Redesigning an antibody against a Flavobacterium nuclease

The starting design is an antibody Fv whose heavy and light chains both rest on a patch of helices and loops in micrococcal nuclease from Flavobacterium. Every structure and outcome here is computed, and none is measured.

Target: MKKNLLLLFLVFASVVSAQEATPTIENINSFEGKTITICEKVTGVHETKGENVILNFGKAYPNNAFSIIIFKRDREKFSYNPLEFLNEKTICITGTVIMYKGKPEIVIKYESEIVIK

Starting design: VH: DVQLQESGPSLVKPSQTLSLTCSVTGDTKNIIGWSWIRKFPGNRLEYMGYVLTNGDTDYNPSLKSRISITRDTSKNQYYLDLNSVTTEDTATYYCANWHGSYWGQGTLVTVSA VL: DIVLTQSPATLSVTPGNSVSLSCRASQSIGSYLHWYQQKSHESPRLLIKAASTRMSGIPSRFSGSGSGTDFTLSINSVETEDFGMYFCQQGYLRIPTFGGGTKLEIK

Predicted structure:
């Protein structure tokens, strides 16, 4: 009874207080494989040869903390040009963190995954 | 649904400031910002600028430093100030949400001595 | 500045016929072109966003196509409520610009 009640209480306490630390530039590496929302200022923009949009966060490229990528097929459906509009804005991004060449990256497919703060 | 309504003077003298208000009602949860657009005689449209919900603004370079777009979020009101007007500023003025899916009815402002 | 050139300036059509309205950009704007309709005594109405995405509630007789510098708004079987002004708008830059408009009128 006490052991089962304590286990249930710890599970409740873990669920109630199990919100991970708020994702930031300083801790984003620890979120690999997780879907998060992170809010940061866009510090650089780049269009690849394939017309994909990359937004960089933190220090200037190549020392940026993480990036988002919007593939050509997805950016074409945006109501605005993310390369022009989002530069230097503070935005909140929802997506899954992957590691690409040792840096965190989030693939964005939909305009709704970006909220301007 | 969102409704917008422009209000302000219909007649302004040259060299004065044109001041308009956009009053917004309805659910603005998914609205990121508010725009001012004007239509000149002869059906030419000009995008004047916007204010985002976070307070960021961008202005049409052709309006130089004459334009200011501000907000009072407690009243759901958005303001246009256009300084030093001339007769060339005579137009119908519209407010709209940033994406352009909701528009006010427009208000005609005549600049005349 | 990005200049949008609409042609023709006026298009006269008998209801039931189909028309195409042209918008040309002075530089490539990708797919960031929007189409608005403005009927007499009404506010502009967004018809098509991002070159080809029809807005909710817009009749299927309206369609948009094109990318880069050349864009087209097509209206299949024009109806009497379709007469009015049509404007294209670039959303490529932070501050949009509009084309000069095409007046669609009854023949």
């Amino acid at each position: 009874m006490k052991k089962n009640l304590l286990l249930l209480f710890l599970v409740f306490a873990s669920v109630v207080s199990a919100q991970e630390a708020t994702p930031t530039i300083e801790n984003i590496n620890s979120f690999e494989g997780k879907t998060i929302t992170i809010c940061e200022k866009v510090t650089g923009v780049h269009e690849t040869k394939g017309e994909n949009v990359i937004l960089n966060f933190g220090k200037a490229y190549p020392n940026n903390a993480f990036s988002i990528i919007i593939f050509k097929r997805d950016r074409e459906k945006f109501s605005y040009n993310p390369l022009e509009f989002l530069n230097e804005k503070t935005i909140c991004i929802t997506g899954t963190v992957i590691m690409y060449k040792g840096k965190p990256e989030i693939v964005i497919k939909y305009e709704s995954e970006i909220v301007i703060k | 649904d969102v409704q917008l309504q422009e209000s302000g003077p219909s007649l302004v003298k040259p060299s004065q400031t044109l001041s308009l208000t956009c009053s917004v009602t309805g659910d603005t949860k998914n609205i990121i910002g508010w725009s001012w657009i004007r239509k000149f005689p002869g059906n030419r449209l000009e995008y004047m600028g916007y204010v985002l919900t976070n307070g960021d603004t961008d202005y049409n370079p052709s309006l130089k430093s004459r334009i200011s777009i501000t907000r009072d979020t407690s009243k759901n009101q958005y303001y246009l100030d256009l300084n030093s007007v001339t007769t060339e500023d005579t137009a119908t003025y519209y407010c709209a949400n940033w994406h352009g899916s909701y528009w006010g009815q427009g208000t005609l402002v005549t600049v005349s001595a | 500045d990005i200049v949008l050139t609409q042609s023709p300036a006026t298009l006269s059509v008998t209801p039931g016929n189909s028309v195409s309205l042209s918008c040309r950009a002075s530089q490539s704007i990708g797919s960031y072109l929007h189409w608005y309709q403005q009927k007499s005594h009404e506010s502009p109405r967004l018809l098509i966003k991002a070159a080809s995405t029809r807005m909710s509630g817009i009749p299927s007789r309206f369609s948009g196509s094109g990318s880069g510098t050349d864009f087209t708004l097509s209206i299949n079987s024009v109806e009497t409520e379709d007469f009015g002004m049509y404007f294209c708008q670039q959303g490529y830059l932070r501050i949009p610009t509009f084309g000069g408009g095409t007046k669609l009128e009854i023949k």

The prefixes H: and L: mark the binder's heavy and light chains, each numbered sequentially; unprefixed residues belong to the target. H:Ile32, H:Leu52 and H:Trp98 gather around Phe85, while L:Tyr32 hydrogen-bonds to Arg75 and lies against Phe78, Tyr80, Asn81 and Pro82. This design begins as the current lead.

How does changing L:tyrosine 32 to leucine and L:arginine 94 to serine alter recognition of the target? Predicted recognition worsens. Leucine keeps some packing but cannot hydrogen-bond to Arg75, and serine loses arginine's bonds to the Glu84 and Asn87 backbones. Either loss could contribute.

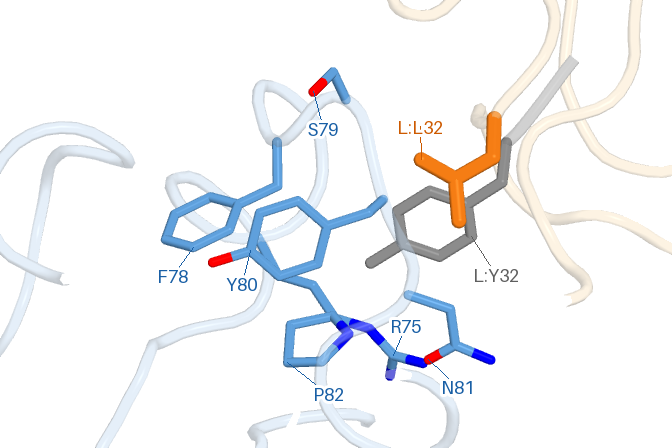
L:tyrosine 32 to leucine near Arg75 and Tyr80, with the old side chain gray, the new orange and target residues blue. Only one of the repeated predictions is pictured each time, with dashes for its possible hydrogen bonds; the text follows the consensus of the predictions, so the two can differ.

Does taking H:asparagine 54 to arginine, L:tyrosine 32 to glycine and L:arginine 94 to glutamine leave binding unchanged? No, predicted binding falls sharply. All three original residues hydrogen-bond to the target, but the variant cannot be placed reliably, so its contacts are unknown.

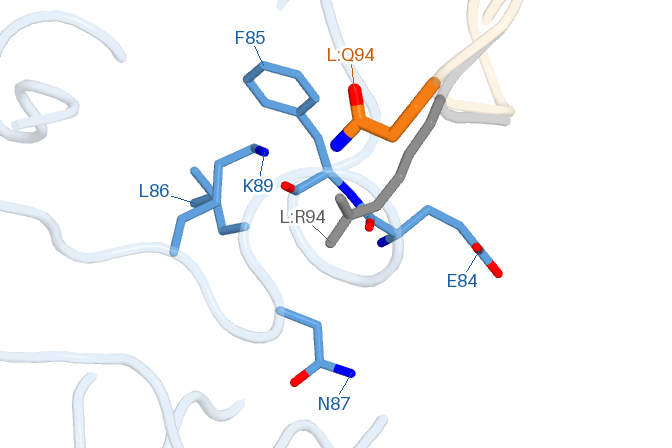
L:arginine 94 to glutamine near Glu84 and Asn87, overlaid on the earlier design's pose.

How would binding shift with H:isoleucine 32 to leucine, H:tryptophan 98 to tyrosine and L:tyrosine 92 to valine? It would likely weaken greatly. The original residues cover Tyr80, Asn81 and Phe85. The new arrangement is uncertain, and no single substitution can be blamed.

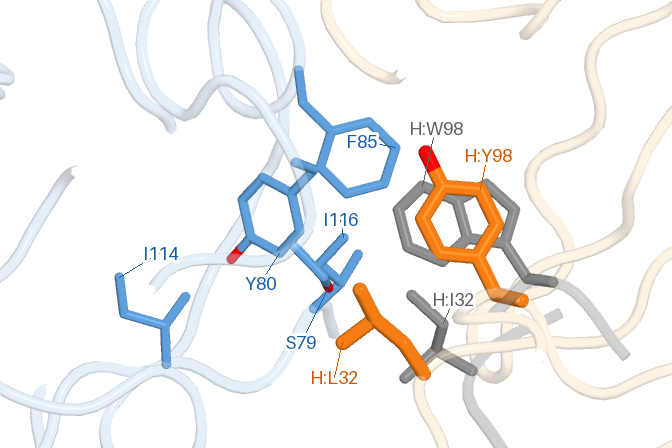
H:isoleucine 32 to leucine and H:tryptophan 98 to tyrosine near Tyr80 and Phe85.

What does H:histidine 99 to arginine do to recognition? Modelled recognition worsens. Hydrogen bonds to Ser79 and Glu111 give way to a salt bridge with Glu111. These contacts do not explain the decline, though charge pairing need not repay the cost of confining a long, well-hydrated side chain.

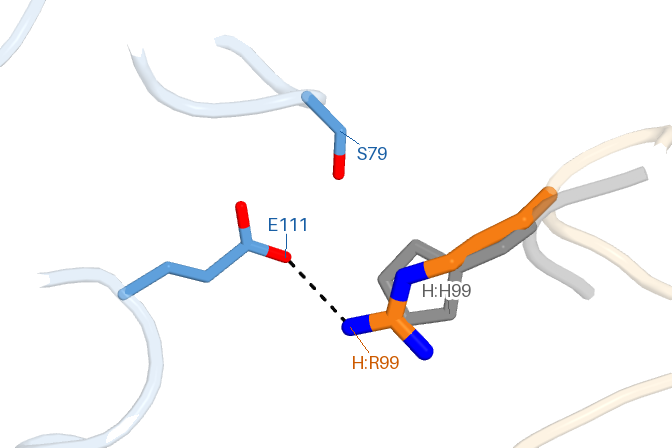
H:histidine 99 to arginine beside Ser79 and Glu111.

Is binding unchanged by H:tyrosine 50 to histidine, H:leucine 52 to isoleucine and L:tyrosine 32 to tryptophan? No, computed binding goes down. Tryptophan preserves the aromatic packing but not the hydrogen bonds to Arg75. Both heavy-chain positions lose touch with Lys89, and L:Ser31 loses its bond to Glu76. Extra packing elsewhere apparently fails to compensate.

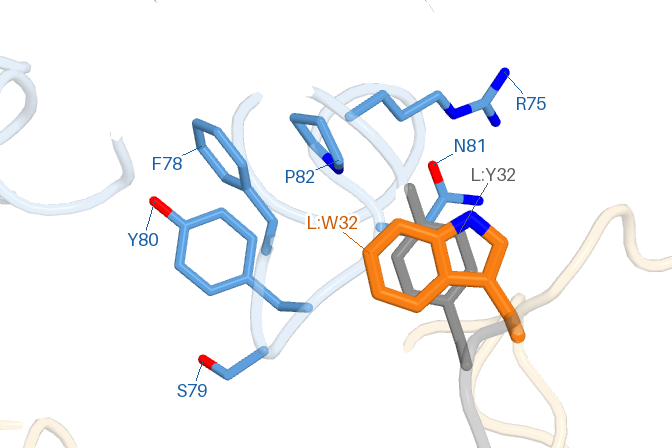
L:tyrosine 32 to tryptophan among Arg75, Phe78 and Tyr80.

How would binding respond to H:histidine 99 to glycine? It would probably stay about the same. The bonds to Ser79 and Glu111 vanish, as does that of L:Ser31 to Glu76, suggesting that they bring little net benefit here. The starting design remains the current lead.

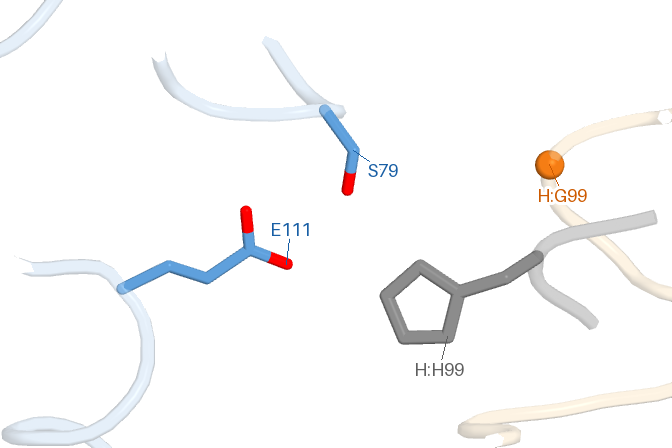
H:histidine 99 to glycine beside Ser79 and Glu111.

How does recognition change with H:tryptophan 98 to leucine, H:histidine 99 to arginine and L:glycine 30 to lysine? Predicted recognition improves greatly, and all three enter the current lead. Where glycine made no lasting contact, L:Lys30 forms salt bridges with Glu47 and Glu51, despite lying against the positive Arg75. H:Leu98 keeps Phe85 but releases Tyr80, H:Arg99 pairs with Glu111, and the heavy chain gains packing against Ile116. Since the arginine alone fared worse, the lysine is a plausible source of the gain, but this round does not isolate it.

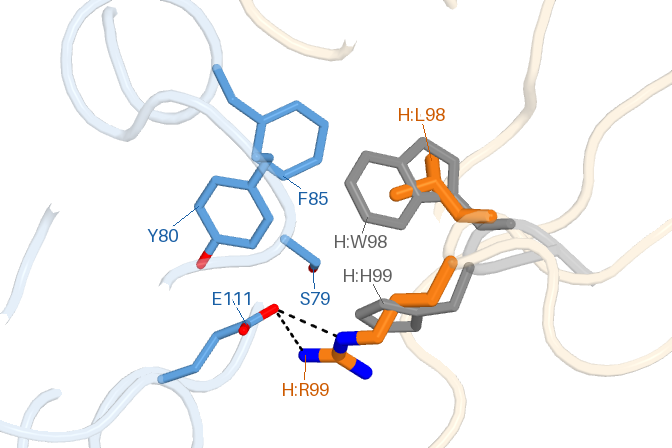
H:histidine 99 to arginine and H:tryptophan 98 to leucine near Tyr80, Phe85 and Glu111.

Do H:isoleucine 32 to alanine, L:tyrosine 32 to lysine and L:alanine 50 to glycine leave binding as it is? No, predicted binding drops steeply, and no dependable docking emerges. Trimming the side chains that meet Phe85 and Lys77 may hurt, as may replacing a ring with a positive charge near Arg75.

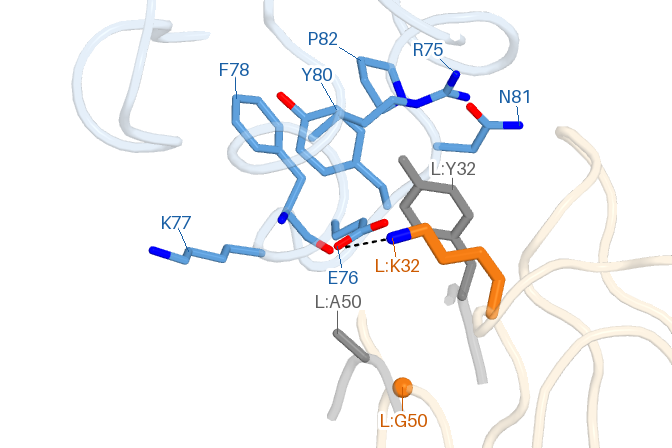
L:tyrosine 32 to lysine and L:alanine 50 to glycine near Arg75 and Lys77.

How would binding shift with H:threonine 53 to isoleucine, H:arginine 99 to leucine and L:tyrosine 32 to histidine? It would likely weaken considerably. Leucine forfeits the Glu111 salt bridge, and histidine bonds to the Phe78 and Tyr80 backbones but loses Arg75 and Pro82. Isoleucine, like threonine, only grazes Ile116, while H:Ile32 and H:Asn54 lose their packing there.

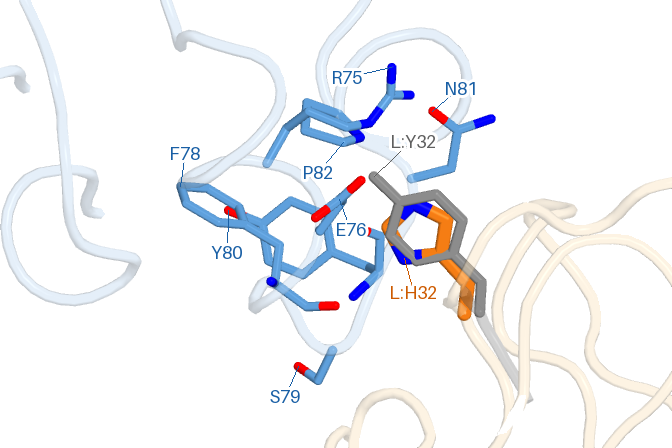
L:tyrosine 32 to histidine among Arg75, Phe78 and Tyr80.

How does H:tyrosine 50 to aspartate affect recognition? Recognition is predicted to worsen. In the current lead the tyrosine rests against Phe85, whereas aspartate makes no stable contact, so the ring appears useful. H:Asn54 also leaves Ile116, and L:Arg94 trades its hydrogen bonds for contact with Phe85.

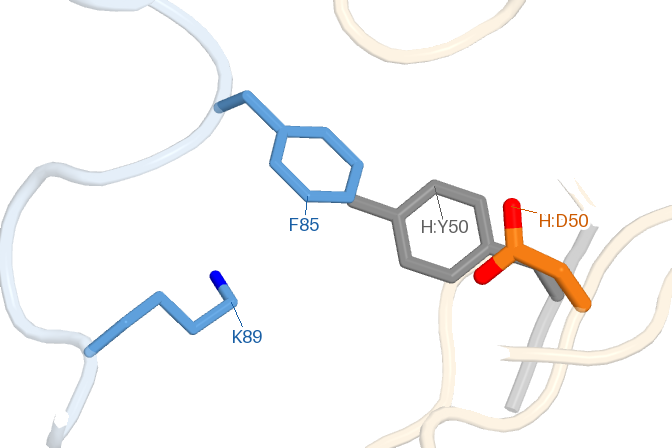
H:tyrosine 50 to aspartate near Phe85 and Lys89.

Does binding stay the same with H:leucine 52 to arginine and H:arginine 99 to tyrosine? No, modelled binding decreases. H:Arg52 retains leucine's packing and adds a bond to the Phe85 backbone, but brings positive charge close to Lys89. H:Tyr99 touches Tyr80 and replaces the Glu111 salt bridge with a hydrogen bond. Poorer charge matching could explain the result.

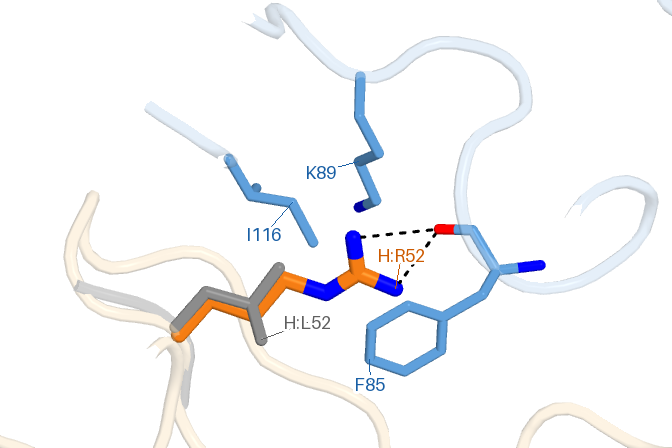
H:leucine 52 to arginine near Phe85, Lys89 and Ile116.

What would H:arginine 99 to histidine and L:tyrosine 32 to arginine do to binding? It would probably become much weaker. The variant's position is too uncertain to read contacts from. Histidine was tolerated in the starting design, so suspicion falls on exchanging the tyrosine ring for a positive charge beside Arg75.

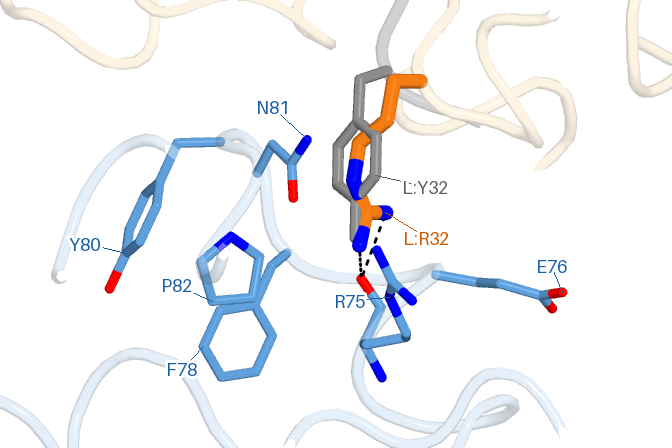
L:tyrosine 32 to arginine near Arg75 and Tyr80.

How does L:leucine 93 to glycine alter recognition? Predicted recognition is essentially unchanged, and the substitution is not kept. Leucine only brushes Glu84, and glycine gives up even that. L:Arg94 loses its bonds to Glu84 and Asn87 while H:Thr53 gains one to the Ile116 backbone, perhaps an even trade.

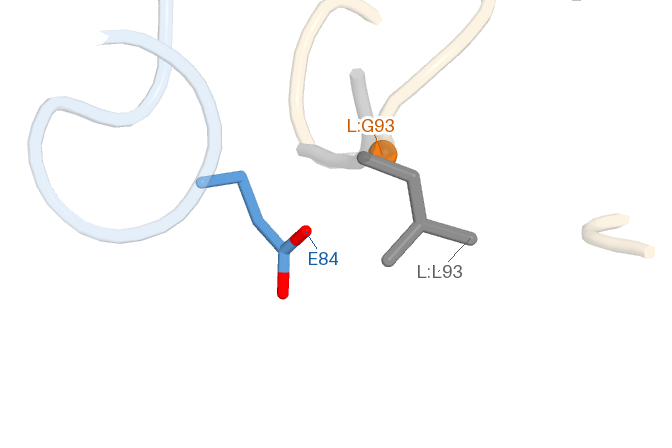
L:leucine 93 to glycine beside Glu84.

Does L:glycine 91 to alanine leave binding unchanged? No, predicted binding goes up, and alanine joins the current lead. Both residues make the same backbone-to-backbone hydrogen bond with Asn81, and the only added contact is H:Arg99 packing against Glu111. Alanine may steady the loop by restricting its backbone, though the contacts cannot establish this.

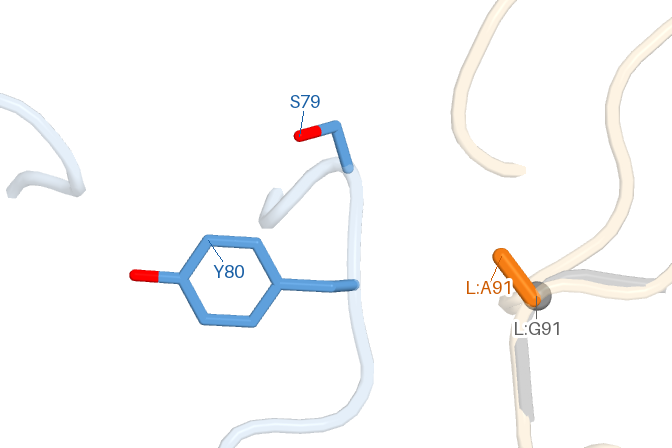
L:glycine 91 to alanine near Ser79 and Tyr80.

How would binding shift with H:tyrosine 50 to leucine and L:alanine 50 to histidine? It would likely weaken markedly. Histidine exchanges alanine's Lys77 contact for Glu76 and a bond to the Arg75 backbone. Neither H:Leu50 nor H:Ile32 now holds Phe85, and H:Asp58 loses a salt bridge with Lys89. Uncovering Phe85 may be part of the cost.

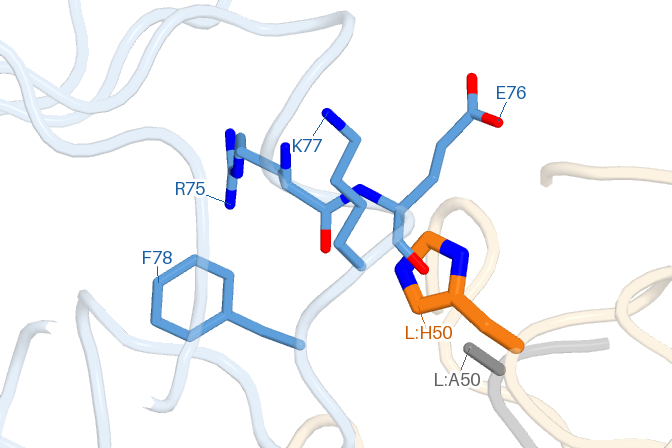
L:alanine 50 to histidine near Arg75, Glu76 and Lys77.

How does recognition respond to H:tyrosine 50 to valine, L:histidine 34 to threonine and L:arginine 94 to leucine? Computed recognition is far worse. Valine loses Phe85, threonine loses the bond to the Ser79 backbone, and leucine meets Phe85 but cannot bond to Glu84 or Asn87. H:Leu52 also comes away from Phe85 and Ile116, so the damage may be spread across both chains.

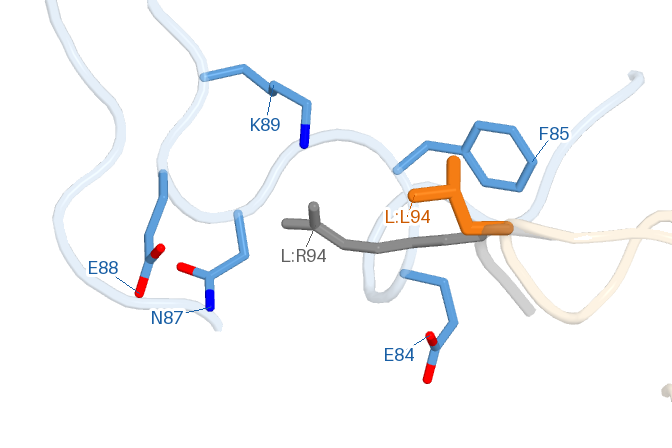
L:arginine 94 to leucine near Glu84, Phe85 and Asn87.

Is binding unchanged by H:leucine 52 to aspartate and H:threonine 53 to asparagine? No, predicted binding rises, and both are kept. Aspartate gives up leucine's Phe85 contact but forms a salt bridge with Lys89, taking over from H:Asp58. Asparagine bonds to the backbone of Ile116, a residue threonine only skimmed. Nearby, H:Tyr50 gains a hydrogen bond to Lys89, and H:Asn54 switches from the Lys117 backbone to that of Thr90. This polar network plausibly explains the gain, with the credit belonging to the pair.

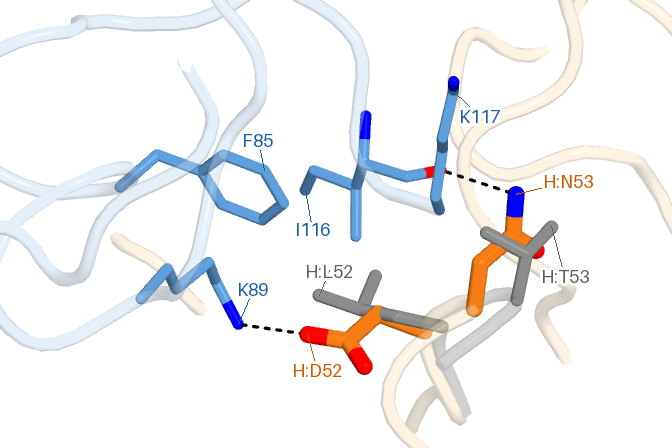
H:leucine 52 to aspartate and H:threonine 53 to asparagine near Lys89, Ile116 and Lys117.

The best design overall carries H:Asp52, H:Asn53, H:Leu98, H:Arg99, L:Lys30 and L:Ala91, and is predicted to bind far better than the start.

Its sequence: VH: DVQLQESGPSLVKPSQTLSLTCSVTGDTKNIIGWSWIRKFPGNRLEYMGYVDNNGDTDYNPSLKSRISITRDTSKNQYYLDLNSVTTEDTATYYCANLRGSYWGQGTLVTVSA VL: DIVLTQSPATLSVTPGNSVSLSCRASQSIKSYLHWYQQKSHESPRLLIKAASTRMSGIPSRFSGSGSGTDFTLSINSVETEDFGMYFCQQAYLRIPTFGGGTKLEIK

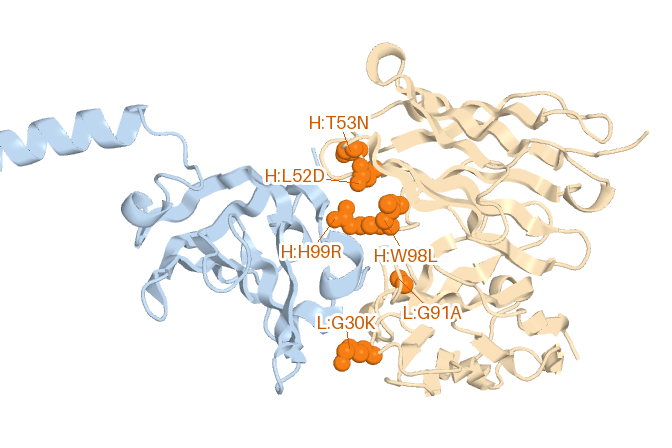
The whole complex, with the target pale blue, the binder pale orange and side chains that differ from the start as orange spheres.

The predictions favor a well-packed centre bordered by matched charges. At the centre, L:Tyr32 supplies both a ring for the Phe78 to Pro82 stretch and hydrogen bonds for Arg75; every variant replacing it fares worse, although none changes it alone. Phe85 suits aromatic or aliphatic partners, here H:Tyr50, H:Ile32 and H:Leu98. L:His34 and L:Arg94 donate hydrogen bonds to the target's backbone, and L:Ala91 is preferred to glycine.

At the border, the favored combinations place L:Lys30 by Glu47 and Glu51, H:Asp52 by Lys89, and the polar H:Asn53 by the Ile116 backbone. H:Arg99 pairs with Glu111 but is unfavorable when introduced alone, so a salt bridge is no guarantee of a gain. The predictions argue against removing the rings of L:Tyr32 or H:Tyr50 and, more tentatively, against a positive side chain in place of H:Asp52.